How does a small protein grip a surface that mixes exposed backbone, greasy side chains and charges? Each polar group it buries gives up water and needs a new partner, and each side chain must fit the space available. Our target is a histidine phosphatase family protein from Bacillales, and our binder is a 74-residue miniprotein.

Target sequence: MSENDLIVVSPTRRTLQTAFIWSNDIQCEKIISPMVSPRLFPQKTEGHTLPCDEIMGIEKIGNEFSTFILDQHSPTDLWTKGINTMPDQEFRILVERLLSCCKQRSKDKVYIVSHDGTITSYRQLISNLSFSREDFLIEGGWVNVQY

Starting binder: SINGELVIMVSAKAAEIFWEALEEFYENPSVELAKALIQRIEKEYKSLNPAAKELIERQYRKYMKRLKEFIEEN

Here is the predicted structure of the unmutated complex.
Amino acid sequence: MSENDLIVVSPTRRTLQTAFIWSNDIQCEKIISPMVSPRLFPQKTEGHTLPCDEIMGIEKIGNEFSTFILDQHSPTDLWTKGINTMPDQEFRILVERLLSCCKQRSKDKVYIVSHDGTITSYRQLISNLSFSREDFLIEGGWVNVQY
Amino acid sequence: SINGELVIMVSAKAAEIFWEALEEFYENPSVELAKALIQRIEKEYKSLNPAAKELIERQYRKYMKRLKEFIEEN
Repeated sequence: MSENDLIVVSPTRRTLQTAFIWSNDIQCEKIISPMVSPRLFPQKTEGHTLPCDEIMGIEKIGNEFSTFILDQHSPTDLWTKGINTMPDQEFRILVERLLSCCKQRSKDKVYIVSHDGTITSYRQLISNLSFSREDFLIEGGWVNVQY
Repeated sequence: SINGELVIMVSAKAAEIFWEALEEFYENPSVELAKALIQRIEKEYKSLNPAAKELIERQYRKYMKRLKEFIEEN
């Protein structure tokens, strides 16, 4: 990881702490985006958010993670609603927009620090392959994807 | 279209535990607490899966060194 990289992190305490610990020594751009917040996999139209997957309030984030920048391009309502039960067609549009913005930034690598369900959803969309919960990455796991 | 490289990472609960332990120390540092935290953090680190260990290894080494140095200086 270098200064020419980008970090996009979910606005939950656990993911923010992971991104901070991992990247503390590196002066790269660090953006918090609800587009990578918790999402149920397989997709469900209804479901409950676990306490550990709660999106932190913007004011609390600013106080505790001031070196991270809030994503200015995310729809405002996502900071409260998130993407947990968002319909697949709407989610695809969001993902395509986020990835296109990342490509246009001309960074060496983009790091998404997120959750097992959300990551599996991204992997499925990017690869056009069918995934299941058996494909979930373990805690602290990662995968490199061409997008 | 422009192709790019994307690294997608699952957060680690160990970062949360590690962060909370260090915050506790920095608010009220003492030799007794430093010794207890070294033992607790080593135990937690050793129990991590390999991916989680790799994710936090650099910061683990840095803060363990700092705790040990604190003990030697006090």

All structures and outcomes here are computed predictions, not measurements. Each design is compared with the parent sequence, the best so far. Mutated residues belong to the binder, and the partners they contact belong to the target.

## Design 1: Positions 4 and 6

Problem: Where does the variant with glycine 4 to aspartate and leucine 6 to isoleucine land relative to the parent sequence?

Solution: Below it in the prediction, with no reliable placement. In the parent's strand, Gly4 and Leu6 form backbone hydrogen bonds with Tyr147 and Val145. Added charge or altered branching might disturb this pairing.

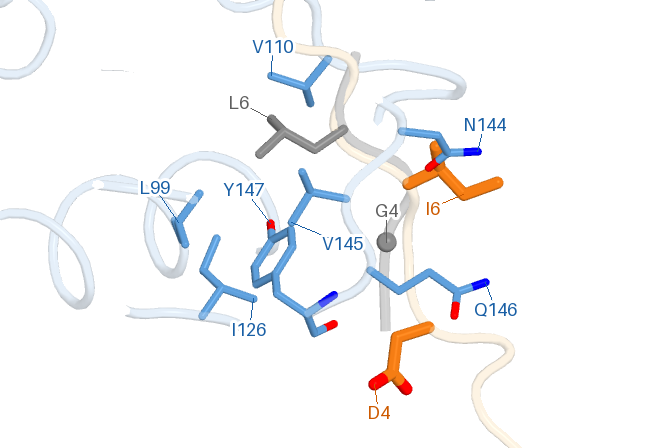
Glycine 4 to aspartate and leucine 6 to isoleucine near target Val110, Val145 and Tyr147, with old side chains gray, new ones orange and target residues blue. Only one of the repeated predictions is pictured each time, with dashes for its possible hydrogen bonds; the description keeps to bonds found in a majority of the models.

## Design 2: Positions 8 and 49

Problem: What happens to affinity with isoleucine 8 to tyrosine and asparagine 49 to serine?

Solution: Predicted affinity falls, and the binding mode becomes uncertain. Ile8 lies against Ile119, which may not suit a bulky polar ring. Serine may also miss Asn49's hydrogen bond to the Glu139 backbone.

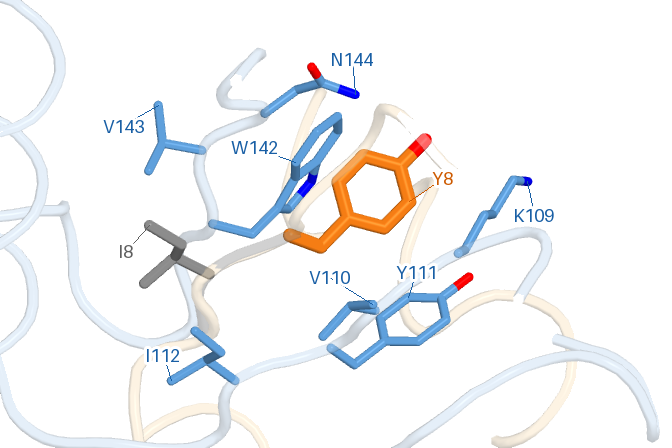
Isoleucine 8 to tyrosine near target Ile112 and Val143.

## Design 3: Positions 2 and 13

Problem: How would isoleucine 2 to threonine and lysine 13 to leucine change the interaction?

Solution: It likely wouldn't change in predicted strength. Thr2 loses the Lys103 contact, and Leu13 only grazes Arg14 and Glu139, while binder Tyr63 gains a hydrogen bond to Asn24. The lost contacts may be minor or compensated. The parent stays.

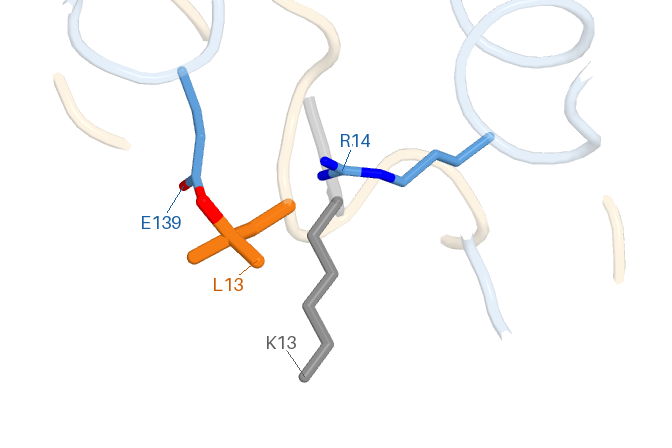
Lysine 13 to leucine beside target Arg14 and Glu139.

## Design 4: Positions 8 and 13

Problem: Is the variant with isoleucine 8 to histidine and lysine 13 to glutamine a poorer binder?

Solution: Yes, it is predicted to be poorer, and cannot be placed reliably. Position 13 has just tolerated a substitution, so suspicion falls on a second polar ring replacing Ile8 beside Ile119.

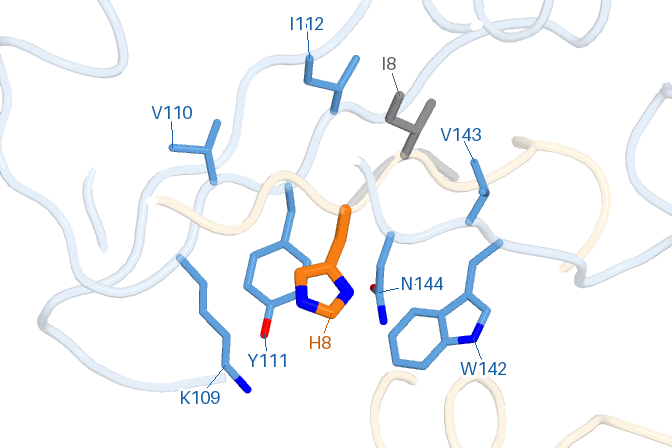
Isoleucine 8 to histidine near target Ile112 and Val143.

## Design 5: Positions 10 and 51

Problem: Where do valine 10 to tryptophan and alanine 51 to histidine put the binder?

Solution: Below the parent, with an uncertain predicted complex. Val10 sits in a loop against Ile119, Leu137 and Ile138, and Ala51 also touches Ile138. Two large rings may crowd this patch.

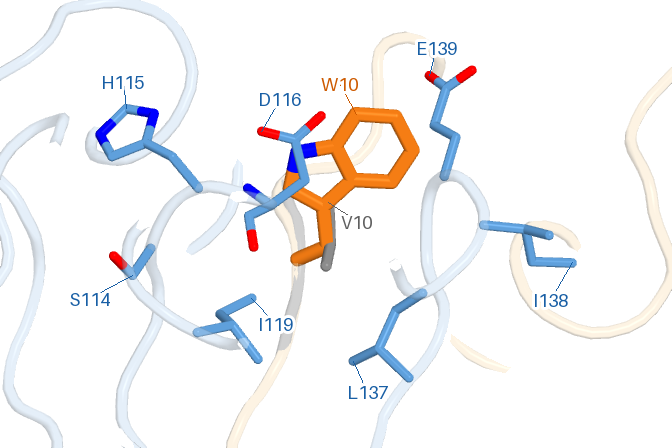
Valine 10 to tryptophan near target Ile119, Leu137 and Ile138.

## Design 6: Positions 3 and 5

Problem: What happens to affinity with asparagine 3 to phenylalanine and glutamate 5 to histidine?

Solution: Expected affinity falls, and no dependable arrangement emerges. Asn3 only brushes Tyr147, whereas Glu5 makes a salt bridge with Lys109 and a hydrogen bond to Asn144. Histidine cannot supply that negative charge, though either mutation could be responsible.

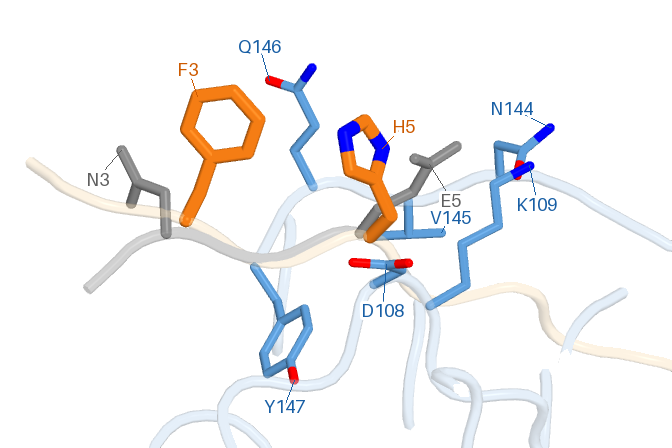
Asparagine 3 to phenylalanine and glutamate 5 to histidine near target Lys109, Asn144 and Tyr147.

## Design 7: Positions 8 and 16

Problem: How would isoleucine 8 to methionine and glutamate 16 to glutamine change the interaction?

Solution: They would strengthen it, by prediction. Met8 keeps Ile119 and also reaches Ile112, Tyr122, Arg123, Val143 and Val145, while Gln16 still touches Gln17. A flexible nonpolar chain plausibly fills this pocket better, although the two mutations are not separated. Both enter the parent sequence.

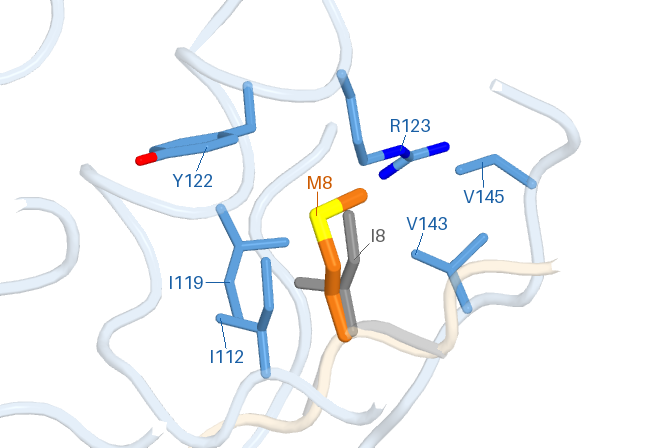
Isoleucine 8 to methionine among target Ile112, Ile119, Tyr122 and Val145.

## Design 8: Positions 11 and 55

Problem: Is the variant with serine 11 to proline and leucine 55 to tryptophan a poorer binder?

Solution: No, it is a better predicted binder, and both mutations carry forward. Pro11 stays against Arg14, Thr15 and Thr18, giving up hydrogen bonds to Arg14 and Ser114 for a backbone bond with Gly140. Trp55 retains Thr18 and Trp22 but loses Gly140. A stiffer loop or broader aromatic surface may help, but the contacts alone do not explain the gain.

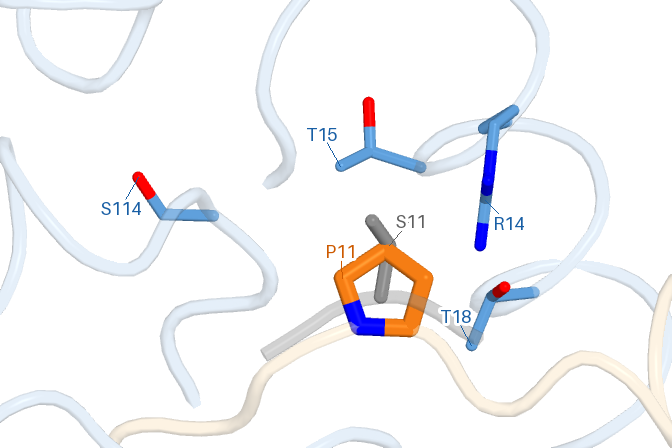
Serine 11 to proline near target Arg14, Thr15, Thr18 and Ser114.

## Design 9: Positions 5 and 13

Problem: Where does the variant with glutamate 5 to methionine and lysine 13 to isoleucine land?

Solution: Far below the parent, without a trustworthy predicted placement. Methionine cannot replace Glu5's side-chain hydrogen bonding to Asn144. Branched isoleucine might also disturb the start of the first helix, where Lys13 bonds to Glu139.

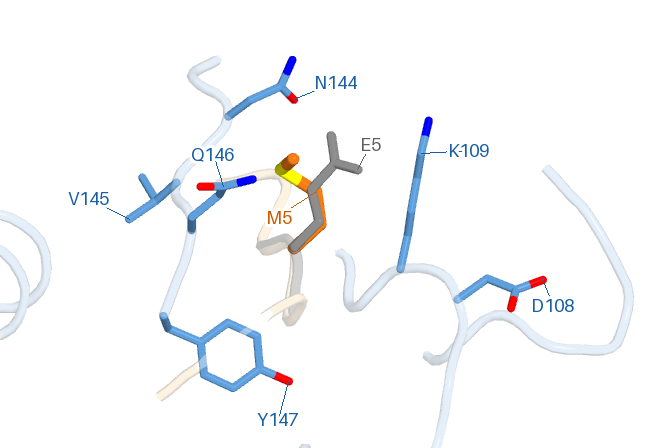
Glutamate 5 to methionine near target Lys109 and Asn144.

## Design 10: Positions 12 and 49

Problem: What happens to affinity with alanine 12 to serine and asparagine 49 to histidine?

Solution: Modelled affinity falls. Ser12 reaches Trp22, but His49 loses Ile138. Binder Val10 and Arg58 also lose hydrogen bonds to the Gly140 and Trp22 backbones, suggesting a less favorable seating.

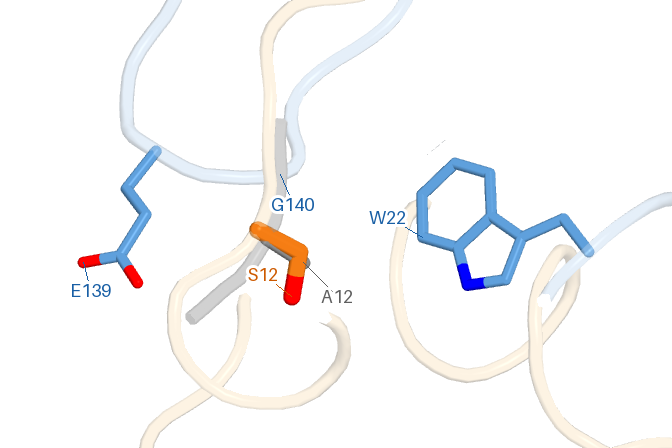
Alanine 12 to serine near target Trp22, Glu139 and Gly140.

## Design 11: Positions 4 and 15

Problem: How would glycine 4 to aspartate and alanine 15 to glycine change the interaction?

Solution: They are predicted to weaken it greatly, leaving the binder's position unclear. Asp4 again alters the strand's pairing site with Tyr147. Gly15 removes a methyl group resting on Thr18 and Ile21 and may loosen its helix.

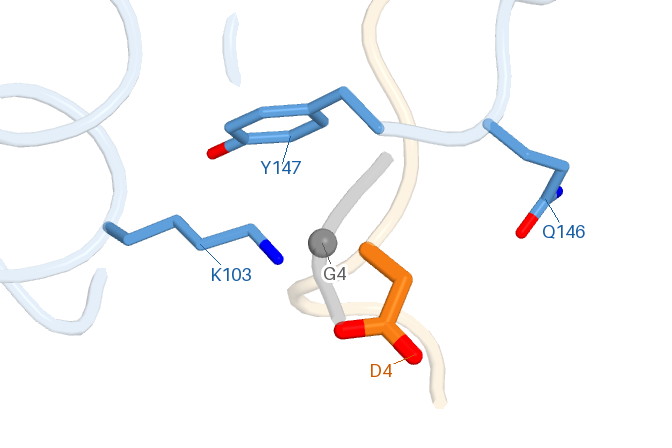
Glycine 4 to aspartate near target Lys103, Gln146 and Tyr147.

## Design 12: Positions 5 and 10

Problem: Is the variant with glutamate 5 to serine and valine 10 to leucine a poorer binder?

Solution: No, it is computed to be equivalent, so the parent stays. Ser5 loses Lys109 but keeps the Asn144 hydrogen bond, so a negative charge seems dispensable here. Leu10 adds His115, Asp116, Ile119 and Ile138 but loses the Gly140 backbone bond. Gains and losses may cancel.

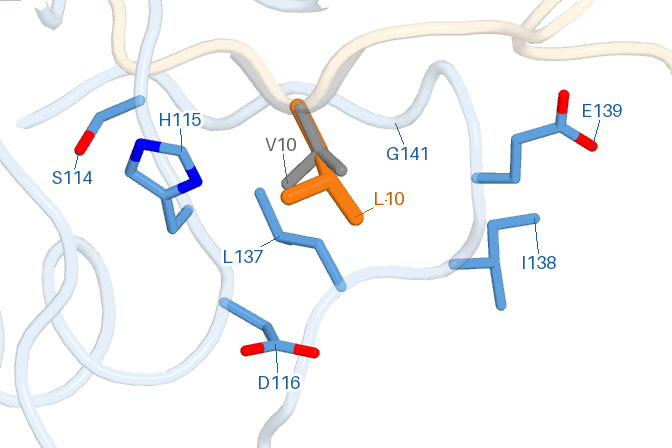
Valine 10 to leucine near target His115, Asp116, Leu137 and Ile138.

## Design 13: Positions 10 and 55

Problem: Where do valine 10 to tyrosine and tryptophan 55 to isoleucine put the binder?

Solution: Far below the parent in the prediction. Tyr10 touches more residues, including His115, Asp116 and Glu139, yet Ile55 loses Thr18, and binder Met8 loses Arg123 and Val143. The ring may gain its contacts at the neighboring strand's expense.

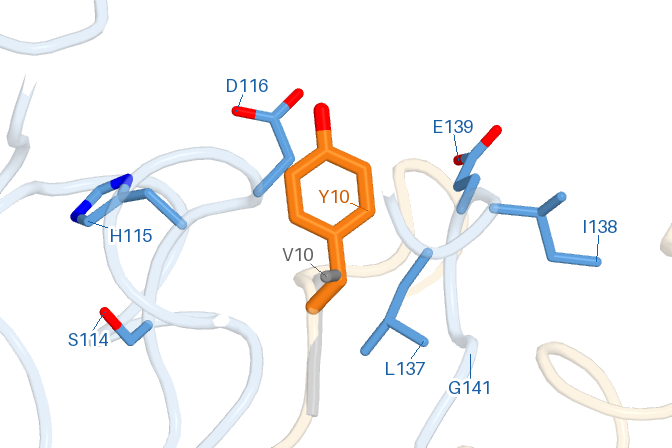
Valine 10 to tyrosine near target His115, Asp116 and Glu139.

## Design 14: Positions 6 and 14

Problem: What happens to affinity with leucine 6 to glutamine and alanine 14 to valine?

Solution: Predicted affinity falls sharply, and the complex is poorly defined. Leu6 nestles among Leu99, Val110, Ile112 and Tyr147, where a polar amide probably lacks partners. Ala14 hardly meets Glu139, though valine could strain its helix.

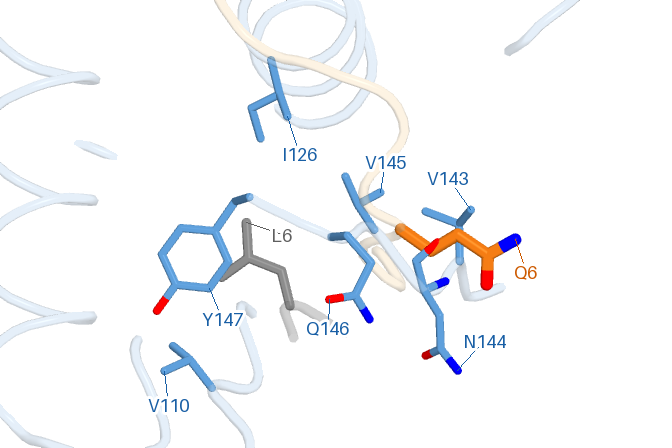
Leucine 6 to glutamine, overlaid on the parent's pose, near target Val110, Val145 and Tyr147.

## Design 15: Positions 55 and 58

Problem: How would tryptophan 55 to phenylalanine and arginine 58 to tryptophan change the interaction?

Solution: They are expected to weaken it. Phe55 keeps Trp22 but loses Thr18. Trp58 gives up arginine's salt bridge with Asp25 and hydrogen bond to the Trp22 backbone, and binder Gln59 also releases Asp25. This helix seems to benefit from polar anchoring.

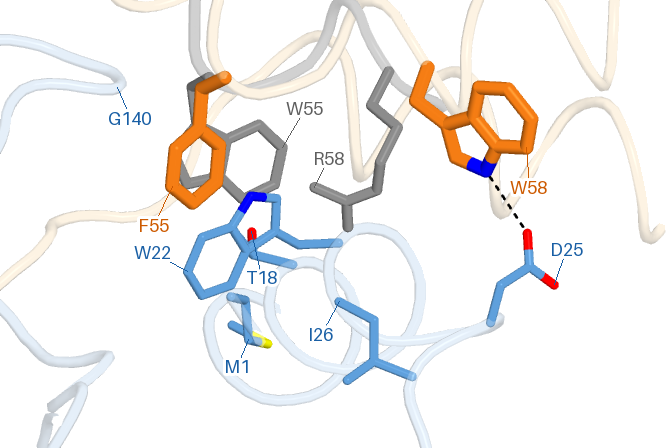
Tryptophan 55 to phenylalanine and arginine 58 to tryptophan near target Thr18, Trp22 and Asp25.

## Design 16: Position 8

Problem: Is the variant with methionine 8 to glutamate a poorer binder?

Solution: Yes, a far poorer one by prediction, with no reliable placement. This lone mutation isolates position 8. Burying a carboxylate among Ile112, Ile119, Val143 and Val145 probably costs more than nearby Arg123 can repay.

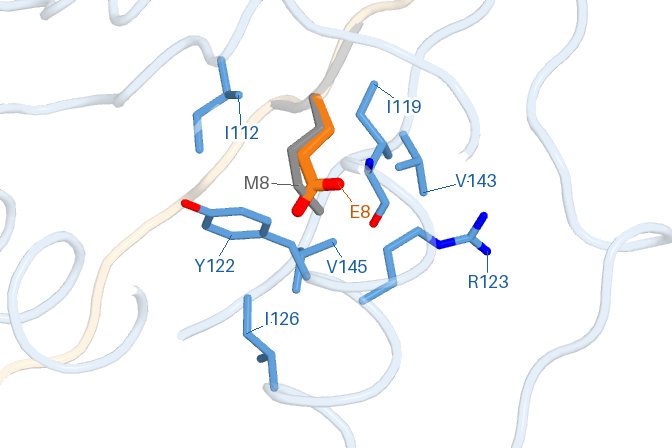
Methionine 8 to glutamate among target Ile112, Ile119, Arg123 and Val145.

## Design 17: Position 19

Problem: Where does the variant with tryptophan 19 to tyrosine land?

Solution: Above the parent in the prediction, and it is carried forward. On the first helix, Tyr19 preserves contacts with Gln17, Phe20, Ile21 and Phe65 and adds a hydrogen bond to Glu64. Its hydroxyl apparently suits the polar rim of this aromatic patch.

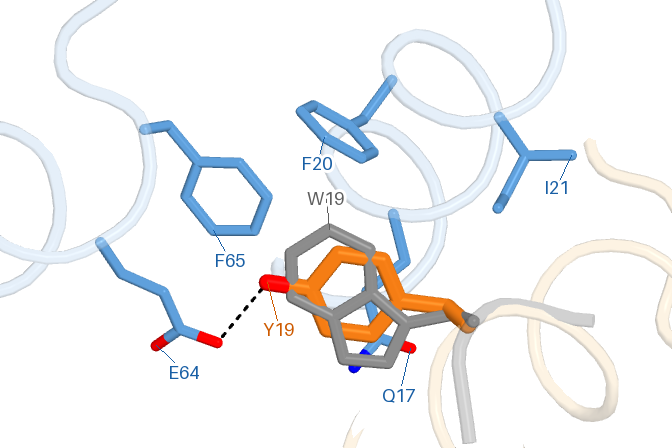
Tryptophan 19 to tyrosine beside target Phe20, Ile21, Glu64 and Phe65.

## Design 18: Positions 62 and 63

Problem: What happens to affinity with lysine 62 to glutamate and tyrosine 63 to alanine?

Solution: Computed affinity falls, and neither new residue holds a contact. Ala63 loses tyrosine's packing against Ile21 and hydrogen bond to Asn24. Lys62 only skims Asn24 and Asp25, but glutamate could be repelled by the latter.

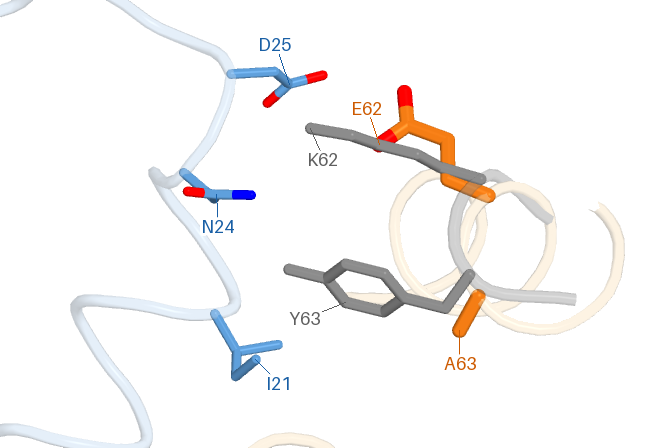
Lysine 62 to glutamate and tyrosine 63 to alanine near target Ile21, Asn24 and Asp25.

## Design 19: Positions 9 and 12

Problem: How would methionine 9 to threonine and alanine 12 to phenylalanine change the interaction?

Solution: They would strengthen the modelled interaction, and both are kept. Thr9, a residue well suited to strands, retains backbone pairing with Ile112 and Ser114 and trades Trp22 and Tyr111 for Val113 and a hydrogen bond to the Gly141 backbone. Phe12 firms up alanine's glancing contacts, resting against Glu139 and bonding through its backbone to Thr18. Either mutation may drive the gain.

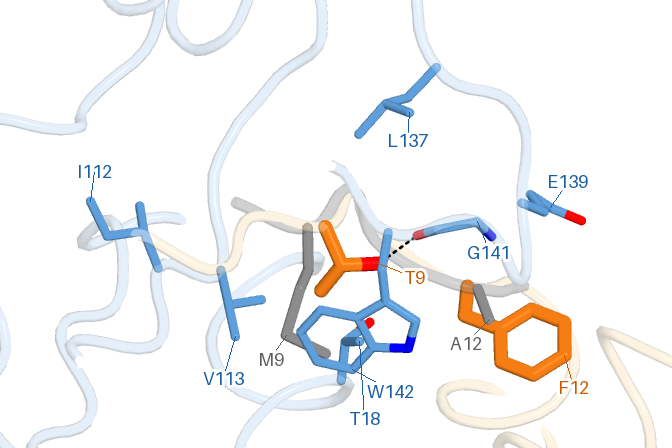
Methionine 9 to threonine and alanine 12 to phenylalanine near target Thr18, Val113, Glu139 and Gly141.

## What this target wants

Design 19 is the best overall, predicted to bind far better than the start through a confidently modelled interface.

Final binder: SINGELVMTVPFKAAQIFYEALEEFYENPSVELAKALIQRIEKEYKSLNPAAKEWIERQYRKYMKRLKEFIEEN

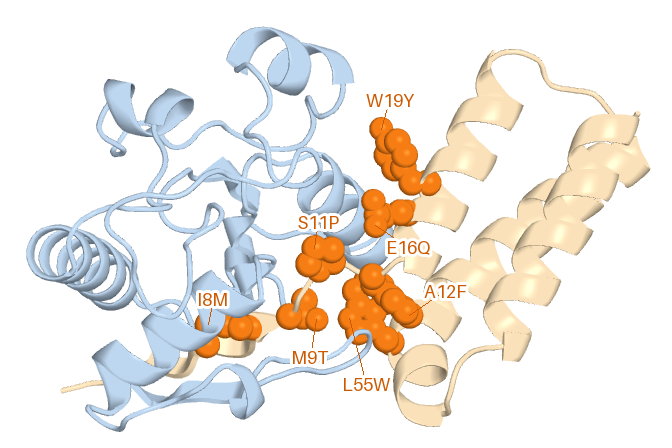
The whole final complex, with the target pale blue, the binder pale orange and side chains that differ from the start as orange spheres.

The predictions favor a binder strand, residues 4 to 9, that pairs with target strands on both sides. It does best with glycine at 4, a hydrogen-bonding partner for target Asn144 at 5, leucine at 6 and flexible, nonpolar methionine at 8. Valine or leucine suits position 10. Thr9, Pro11, Phe12, Gln16 and Trp55 belong to the favored binder, though each arrives in a pair.

On the binder's helices, the predictions favor Tyr19, reaching target Phe20, Phe65 and Glu64, along with Ala15 and Tyr63 against target Ile21 and Arg58 opposite target Asp25.

The clearest thing to avoid is a negative charge at position 8. Paired mutations also argue against polar rings at 8, aspartate at 4, glutamine at 6, large aromatics at 10, and stripping the polar contacts from 58 and 63.